# Shaping a minibinder for an oak CTLH protein

The target is a CTLH domain-containing protein from oak (Quercus). Its site is a mostly helical surface with adjoining loops, mixing hydrophobic, polar and charged side chains.

Target sequence: MAAPNQNRELLYMITQFLEHENLTEAARTLERESCFYFNIRYFEDLVHNGSFGEAEEYVDGFTTIHENLFSTKIYFELRKQKFFETLQDGARCKALTMLIQEFGDFAPYNRSFSAEAAALLTLDDFRHHQSLAGHGDVNEARRSVMNDIRRCLHANPVFQGKLQPPNIRSTLQQAIMLANSGNNNQQQNGVGGNGCPAPPSNYNGFSFSGRN

Starting minibinder, 94 residues: EEEFSLNSKFFEKAFRIQLQRPNYLERTKKRFEKLLEEFDEIIKNAENEEEKEEREEEKKMLKKIIKEVLKELKERIKRYGDNDKDFEEIIKII

The two are predicted to dock like this:
Amino acid sequence: MAAPNQNRELLYMITQFLEHENLTEAARTLERESCFYFNIRYFEDLVHNGSFGEAEEYVDGFTTIHENLFSTKIYFELRKQKFFETLQDGARCKALTMLIQEFGDFAPYNRSFSAEAAALLTLDDFRHHQSLAGHGDVNEARRSVMNDIRRCLHANPVFQGKLQPPNIRSTLQQAIMLANSGNNNQQQNGVGGNGCPAPPSNYNGFSFSGRN
Amino acid sequence: EEEFSLNSKFFEKAFRIQLQRPNYLERTKKRFEKLLEEFDEIIKNAENEEEKEEREEEKKMLKKIIKEVLKELKERIKRYGDNDKDFEEIIKII
Repeated sequence: MAAPNQNRELLYMITQFLEHENLTEAARTLERESCFYFNIRYFEDLVHNGSFGEAEEYVDGFTTIHENLFSTKIYFELRKQKFFETLQDGARCKALTMLIQEFGDFAPYNRSFSAEAAALLTLDDFRHHQSLAGHGDVNEARRSVMNDIRRCLHANPVFQGKLQPPNIRSTLQQAIMLANSGNNNQQQNGVGGNGCPAPPSNYNGFSFSGRN
Repeated sequence: EEEFSLNSKFFEKAFRIQLQRPNYLERTKKRFEKLLEEFDEIIKNAENEEEKEEREEEKKMLKKIIKEVLKELKERIKRYGDNDKDFEEIIKII
């Protein structure tokens, strides 16, 4: 939940400004540190691209693995899919390393977890993953994982009120309208200076999720 | 909410079929031996001494996990024709 004294509308305008200046890492860092807005489009792109480590790092700004069961499930689904993809690539040694380093956190929730993972490591048929019905399409699997995580995000109290961009029909939007009546069509990024940032519609999502 | 399982219908079926094949423990032994050999190549090809030490510590942990896996597998295969000799030989290698 965002801090009560936080100006979410201004923070969102700042993230849009940073994106337009190609300071994408700074925008993501602002989101993670402030916890004002969870950029679900950015997170979804990471999952669909298989960037599960980066997706986990982004989530780490908003919650922790043991904060509640919905949070735990988000981490679990990311690590599970990363593990399955490692197995499908035939990298059994890397998958074992993941068991050592990344799955101990789930012991409180499933005592047989290591045995389940080890059983998967003993299967000889992962080299034929193209012929396995229901497990051969990595993109479909990633979409299914994202659907499960999306349900967890919406059910998770930590993310309540953070999954939608802030409404900019506030004092800031009134200030932008006043500045625009005096300085028509400012094309500067974020419209620095006298407190009237560019209208948010110029920042709607087009460049923020599609490029990274 | 108690759905922190790696099981899937496909993998559970494949595992049960594989457990019923003769010499499952011997085949599993060979797979773990090969995995440890592959890790030895990773250690050999480490770029610096710090990386090499990390990989060697990971190998020690891999051996521990393999031993726990084999103990868990022994519990699971009791009802499918337990072969304690093969299991004990696998433990000796690790």

All structures and binding effects here come from computation, not experiment. Each mutant is compared with the parent sequence, the best design up to that point. Target residues are always introduced as the target's; all others belong to the binder.

## 1. L62I and V69A

In the binder's third helix, L62 touches target L96 and V69 touches target A118. What happens with L62I and V69A?

Prediction: The pair is predicted to improve binding and is carried forward. I62 reaches target I100 as well as L96, while A69 still meets target A118. The helix may fit more comfortably, though neither swap is tested alone.

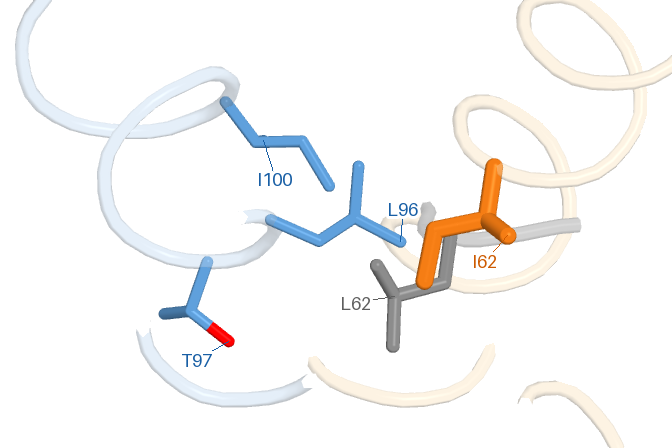
L62I beside target L96, T97 and I100, with the old side chain gray, the new one orange and target residues blue. In every panel, a dashed line is a polar contact in that particular model; only those that persist from model to model count as bonds in the text.

## 2. F10W, R31L and E58D

F10 touches target Q88, L132, H135 and G136. R31 forms a salt bridge with target D124 but lies near positively charged target R92, and E58 hydrogen-bonds to target Q101. How do F10W, R31L and E58D fare?

Prediction: Predicted binding is essentially unchanged, so the parent sequence stays. W10 shifts toward target F126 and H129, L31 sheds both the like-charge pairing and the salt bridge, and D58 loses the hydrogen bond. Gains and losses may cancel.

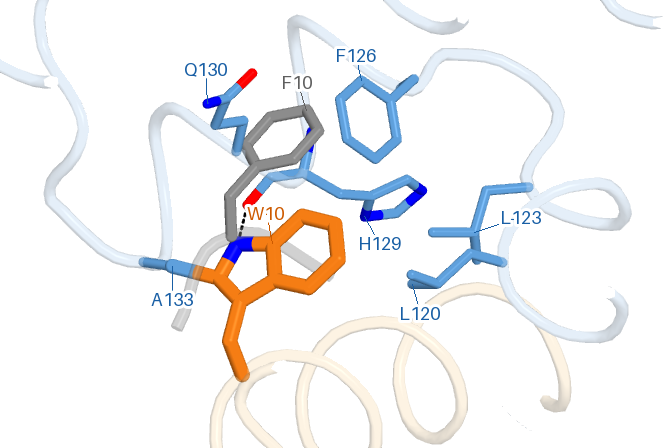
F10W near target F126, H129 and A133, with the old binder overlaid on the new pose.

## 3. R31V, E58D and I66L

R31 still sits by target R92 and D124, and E58 by target I100 and Q101, while I66 has no lasting partner. What about R31V, E58D and I66L?

Prediction: Predicted binding is much stronger, and this mutant becomes the parent sequence. V31 rests against target R92, D58 keeps target I100, and L66 grazes target L121. Removing charge repulsion may help, but mutant 2 removes it too without a net gain, so valine's shape, L66 or keeping F10 could matter.

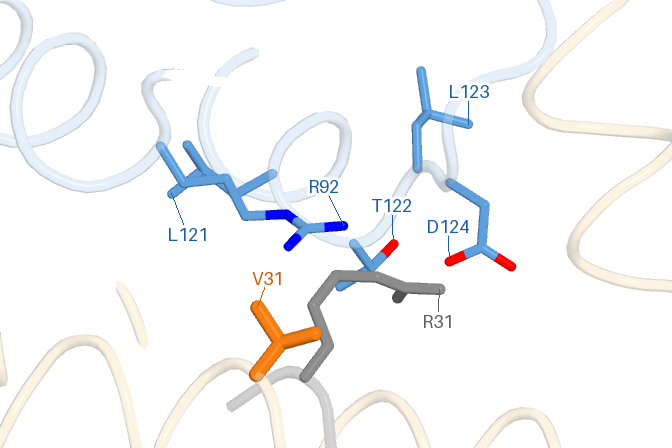
R31V near target R92, T122 and D124.

## 4. E3P and E72I

E3 makes a backbone hydrogen bond to target K73, and E72 lies against target E116, another acid. What do E3P and E72I do?

Prediction: The mutant ranks higher, and both swaps are kept. P3 gives up its contact, while I72 lies against target A115 and E116. Relief of repulsion between negative charges is a plausible reason, although proline may also help by stiffening the loop.

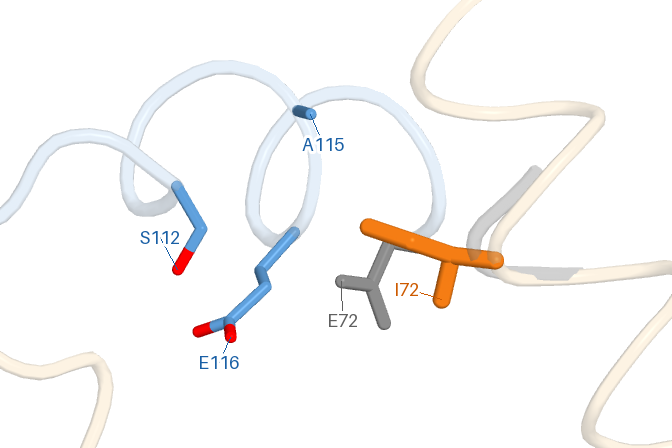
E72I beside target S112, A115 and E116.

## 5. S8D and K85V

Two loop residues change next: S8 touches target F84, whereas K85 has no regular partner. Do S8D and K85V matter?

Prediction: Predicted binding stays about level, and neither swap is kept. Neither new residue settles against the target, suggesting that the small serine contact contributes little.

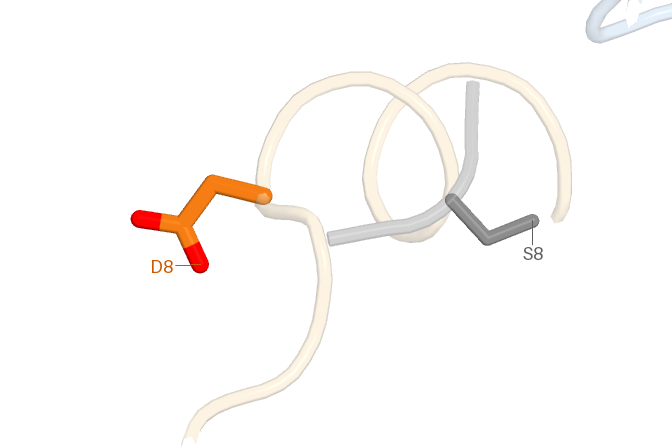
S8D, with the old binder overlaid on the new pose and no target residue near enough to draw.

## 6. R55E, I65T and L66T

Along the third helix, R55 brushes target Q101, I65 sits against target I100 and S114, and L66 skims target L96 and L121. What follows from R55E, I65T and L66T?

Prediction: Predicted binding is greatly reduced, and the mutant is set aside. E55 leaves the interface, T65 loses target I100, and T66 only grazes target L96. Smaller, polar threonines probably cover this hydrophobic patch poorly, though the charge reversal may contribute.

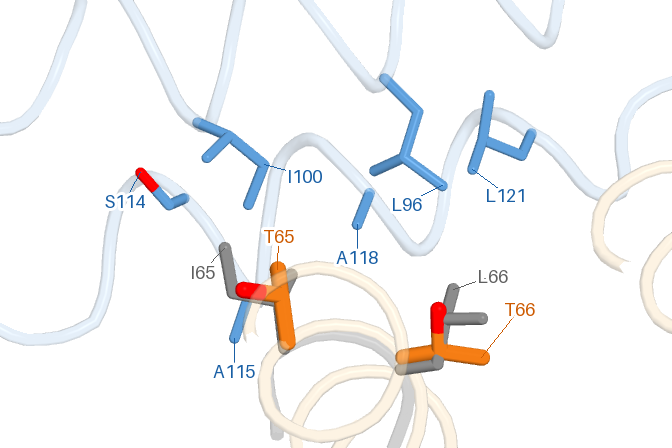
I65T and L66T facing target L96, I100, S114 and L121.

## 7. K13R and M61K

K13 hydrogen-bonds to the backbone of target S131 and touches target L132; M61 touches target I100. How do K13R and M61K compare?

Prediction: The mutant ranks about the same and is not adopted. R13 meets target L132 and H135, and K61 retains target I100, perhaps because lysine's hydrocarbon stem can stand in for methionine.

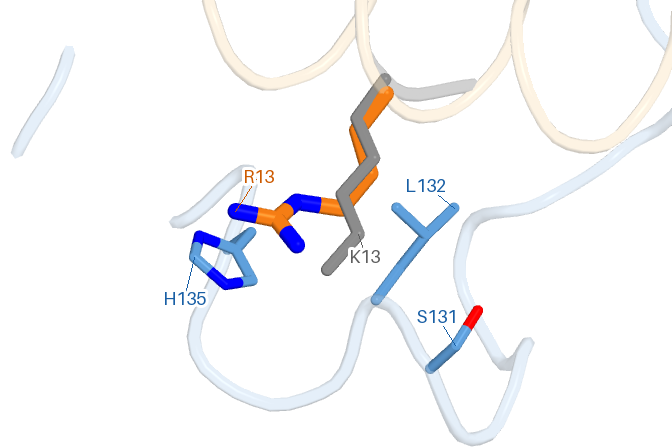
K13R near target S131, L132 and H135.

## 8. F4I, N7Q and A14Y

Loop residue F4 nestles among target L69, T72, K73, F76, F106 and Y109. N7 brushes target K80, and A14 meets target L123 and L132. What comes of F4I, N7Q and A14Y?

Prediction: These swaps are predicted to impair binding severely and are dropped. I4 loses target L69, T72 and K73, the loop's backbone hydrogen bonds to target K80 vanish, and Y14 meets target L123 and H129. Isoleucine may fill the pocket less well than a ring, and bulky Y14 may also disturb the fit.

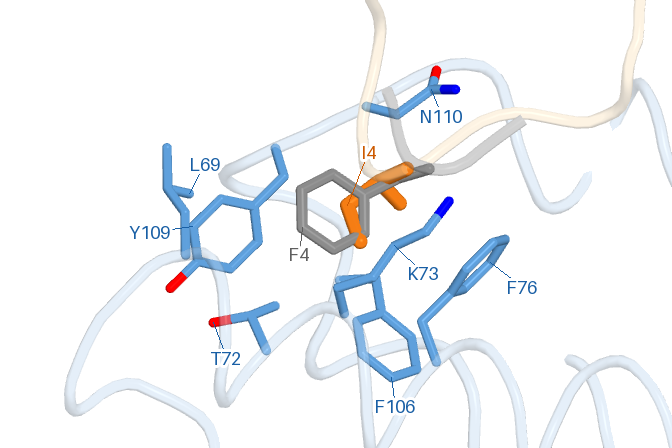
F4I among target L69, T72, K73, F76 and Y109.

## 9. L6W, I17S and T28E

L6 lies among target F84, F113, E116, A117 and L120. I17 touches target L132, and T28 touches target T122. Where do L6W, I17S and T28E lead?

Prediction: Predicted binding is far weaker, so the parent sequence stands. W6 reaches additional target residues, including F83 and F103, but the backbone hydrogen bonds to target K80 disappear. S17 and E28 make only glancing contacts. Tryptophan may be displacing the loop, although its effect is not isolated.

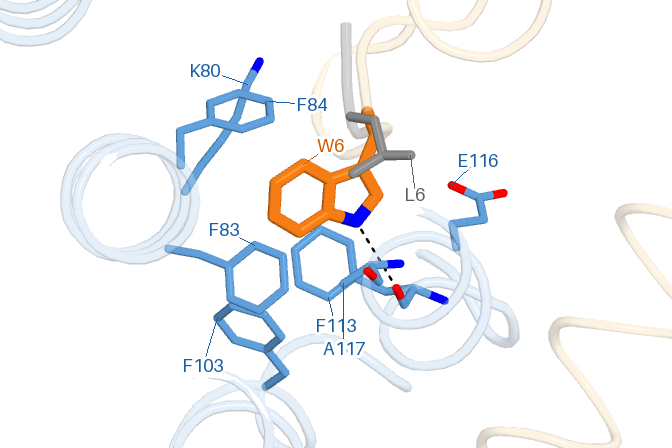
L6W among target K80, F83, F84, F103 and F113.

## 10. F39M and M61I

F39, in the second helix, lightly contacts target C93 and T97, while M61 rests on target I100. What is the effect of F39M and M61I?

Prediction: The mutant ranks far lower and is discarded. M39 meets target C93, and I61 keeps target I100. A few distant contacts shift, but the contacts do not explain so large a drop.

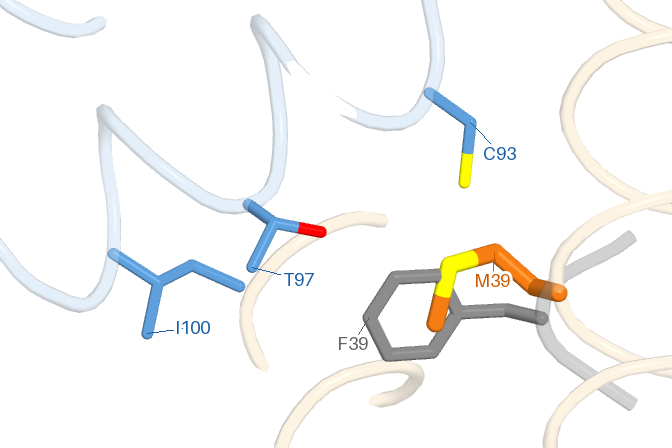
F39M beside target C93, T97 and I100.

## 11. T28A, I62G and E89Y

T28 touches target T122, I62 touches target L96 and I100, and E89 has no consistent partner. How do T28A, I62G and E89Y fare?

Prediction: Predicted binding is improved, and all three swaps enter the parent sequence. A28 keeps its contact, G62 only skims target I100, and Y89 stays unengaged. Meanwhile F39 gains target L96 and I100, and L66 settles on target L96. Glycine may make room for these neighbours, though the credit cannot be divided.

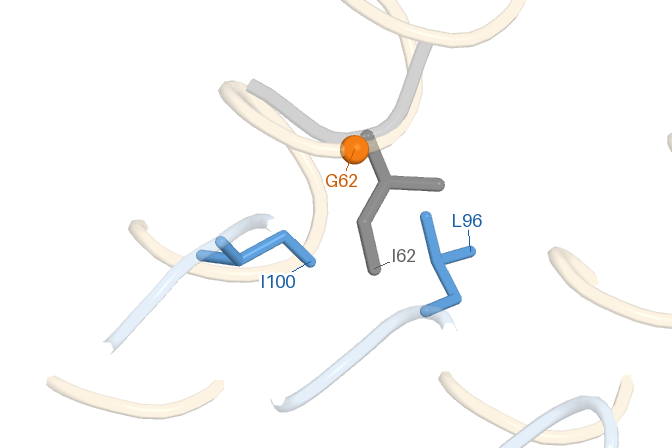
I62G opposite target L96 and I100.

## 12. F4Q, S5W and F11Y

F4 occupies the pocket around target F76, and the backbone of S5 hydrogen-bonds to target K80. F11 touches target F84, L87, Q88, L120, L123 and F126. What happens with F4Q, S5W and F11Y?

Prediction: Predicted binding is weaker, and the swaps are left behind. Q4 disengages, W5 takes over target F76 and Y109, and Y11 retains only target F84. Added polarity at positions 4 and 11 probably suits these largely hydrophobic pockets poorly.

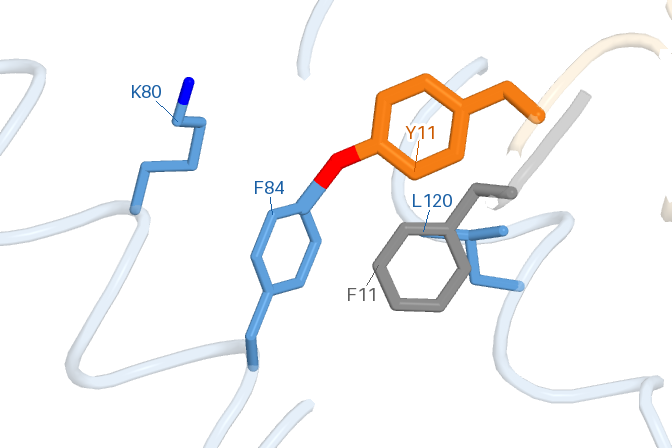
F11Y near target K80, F84 and L120, with the old binder overlaid on the new pose.

## 13. K13R, I17G and E75A

K13 touches target L132, I17 skims target H129, S131 and L132, and E75 lacks a stable partner. Do K13R, I17G and E75A make a difference?

Prediction: Predicted binding is about unchanged, and the parent sequence remains. R13 engages target S131 while G17 loses contact, suggesting a tolerant edge of the interface.

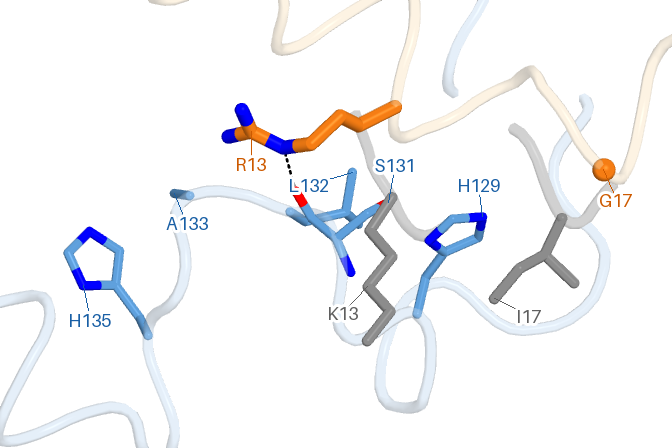
K13R and I17G near target H129, S131 and L132.

## 14. K9A, Q18K and I90N

Q18 touches target L123, whereas K9 and I90 make no persistent contact. What about K9A, Q18K and I90N?

Prediction: This mutant ranks roughly level and is not kept. K18 still meets target L123, plausibly through its hydrocarbon stem, and the other two remain unengaged.

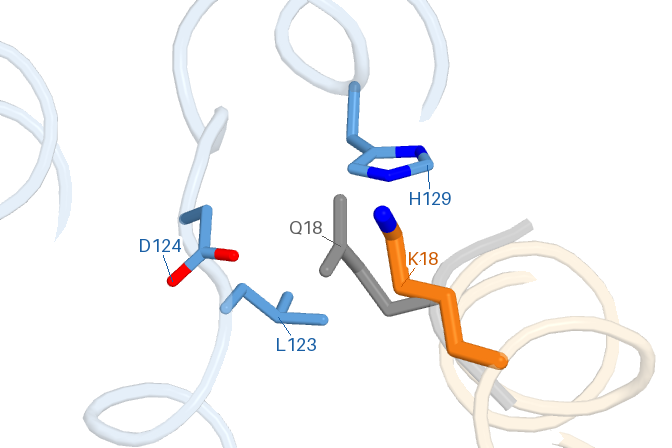
Q18K beside target L123, D124 and H129.

## 15. F4W, Q18N and F39S

F4 sits by target F76 and Y109, Q18 by target L123, and F39 against target L96, T97 and I100. What do F4W, Q18N and F39S bring?

Prediction: Predicted binding holds about steady, so the parent sequence is retained. W4 keeps most pocket contacts and the backbone hydrogen bond to target N110, suggesting that another aromatic ring can serve. N18 still meets target L123, and S39 loses its contacts with no evident net cost.

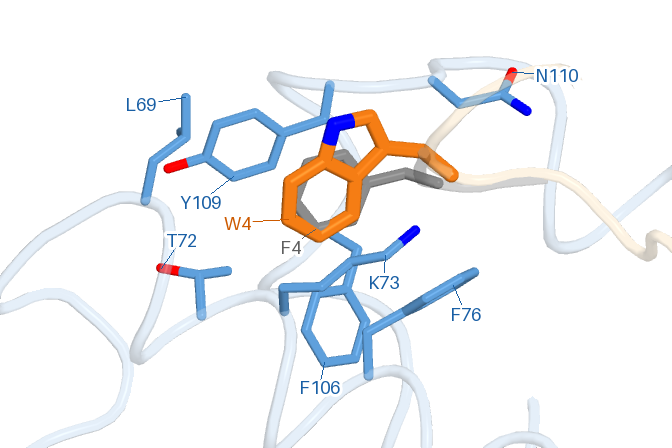
F4W among target T72, K73, F76, Y109 and N110.

## 16. F10N, K13Q and I72S

F10 touches target L132, H135 and G136, K13 touches target L132, and I72 touches target A115 and E116. How do F10N, K13Q and I72S compare?

Prediction: Predicted binding is much the same, and the swaps are not adopted. N10 meets target A133, Q13 disengages, and S72 brushes target E116. New hydrogen bonds from Q18 and Y24 to the target backbone may compensate, and position 72 may mainly need to avoid negative charge.

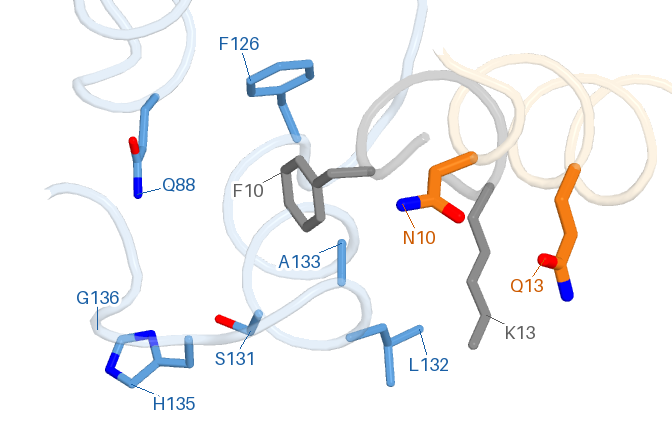
F10N and K13Q near target L132, A133 and H135.

## What this target wants

The best design is mutant 11, which has a confidently modelled interface and ranks far higher than the start. Relative to the start, it carries E3P, T28A, R31V, E58D, L62G, I66L, V69A, E72I and E89Y.

Final sequence: EEPFSLNSKFFEKAFRIQLQRPNYLERAKKVFEKLLEEFDEIIKNAENEEEKEEREEDKKMGKKILKEALKILKERIKRYGDNDKDFEYIIKII

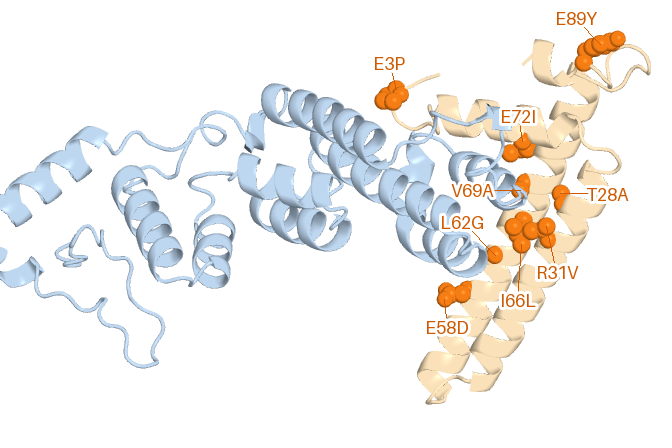
The final complex, with the target pale blue, the binder pale orange and side chains that differ from the start as orange spheres.

Because swaps come in groups, each positional lesson is an inference. The predictions favor an aromatic ring at position 4 against target F76 and Y109, leucine at 6 beside target F113, and phenylalanine at 11 among target F84, L120 and F126. They also favor hydrophobic residues at 65 and 66 over target I100 and L96, with small residues at 62 and 69. Uncharged side chains appear to suit position 31, beside target R92, and position 72, beside target E116.

Positions 10, 13, 17 and 18 look more forgiving. The predictions argue against removing the ring at 4, enlarging 6, adding polarity at 11, 65 or 66, and combining F39M with M61I.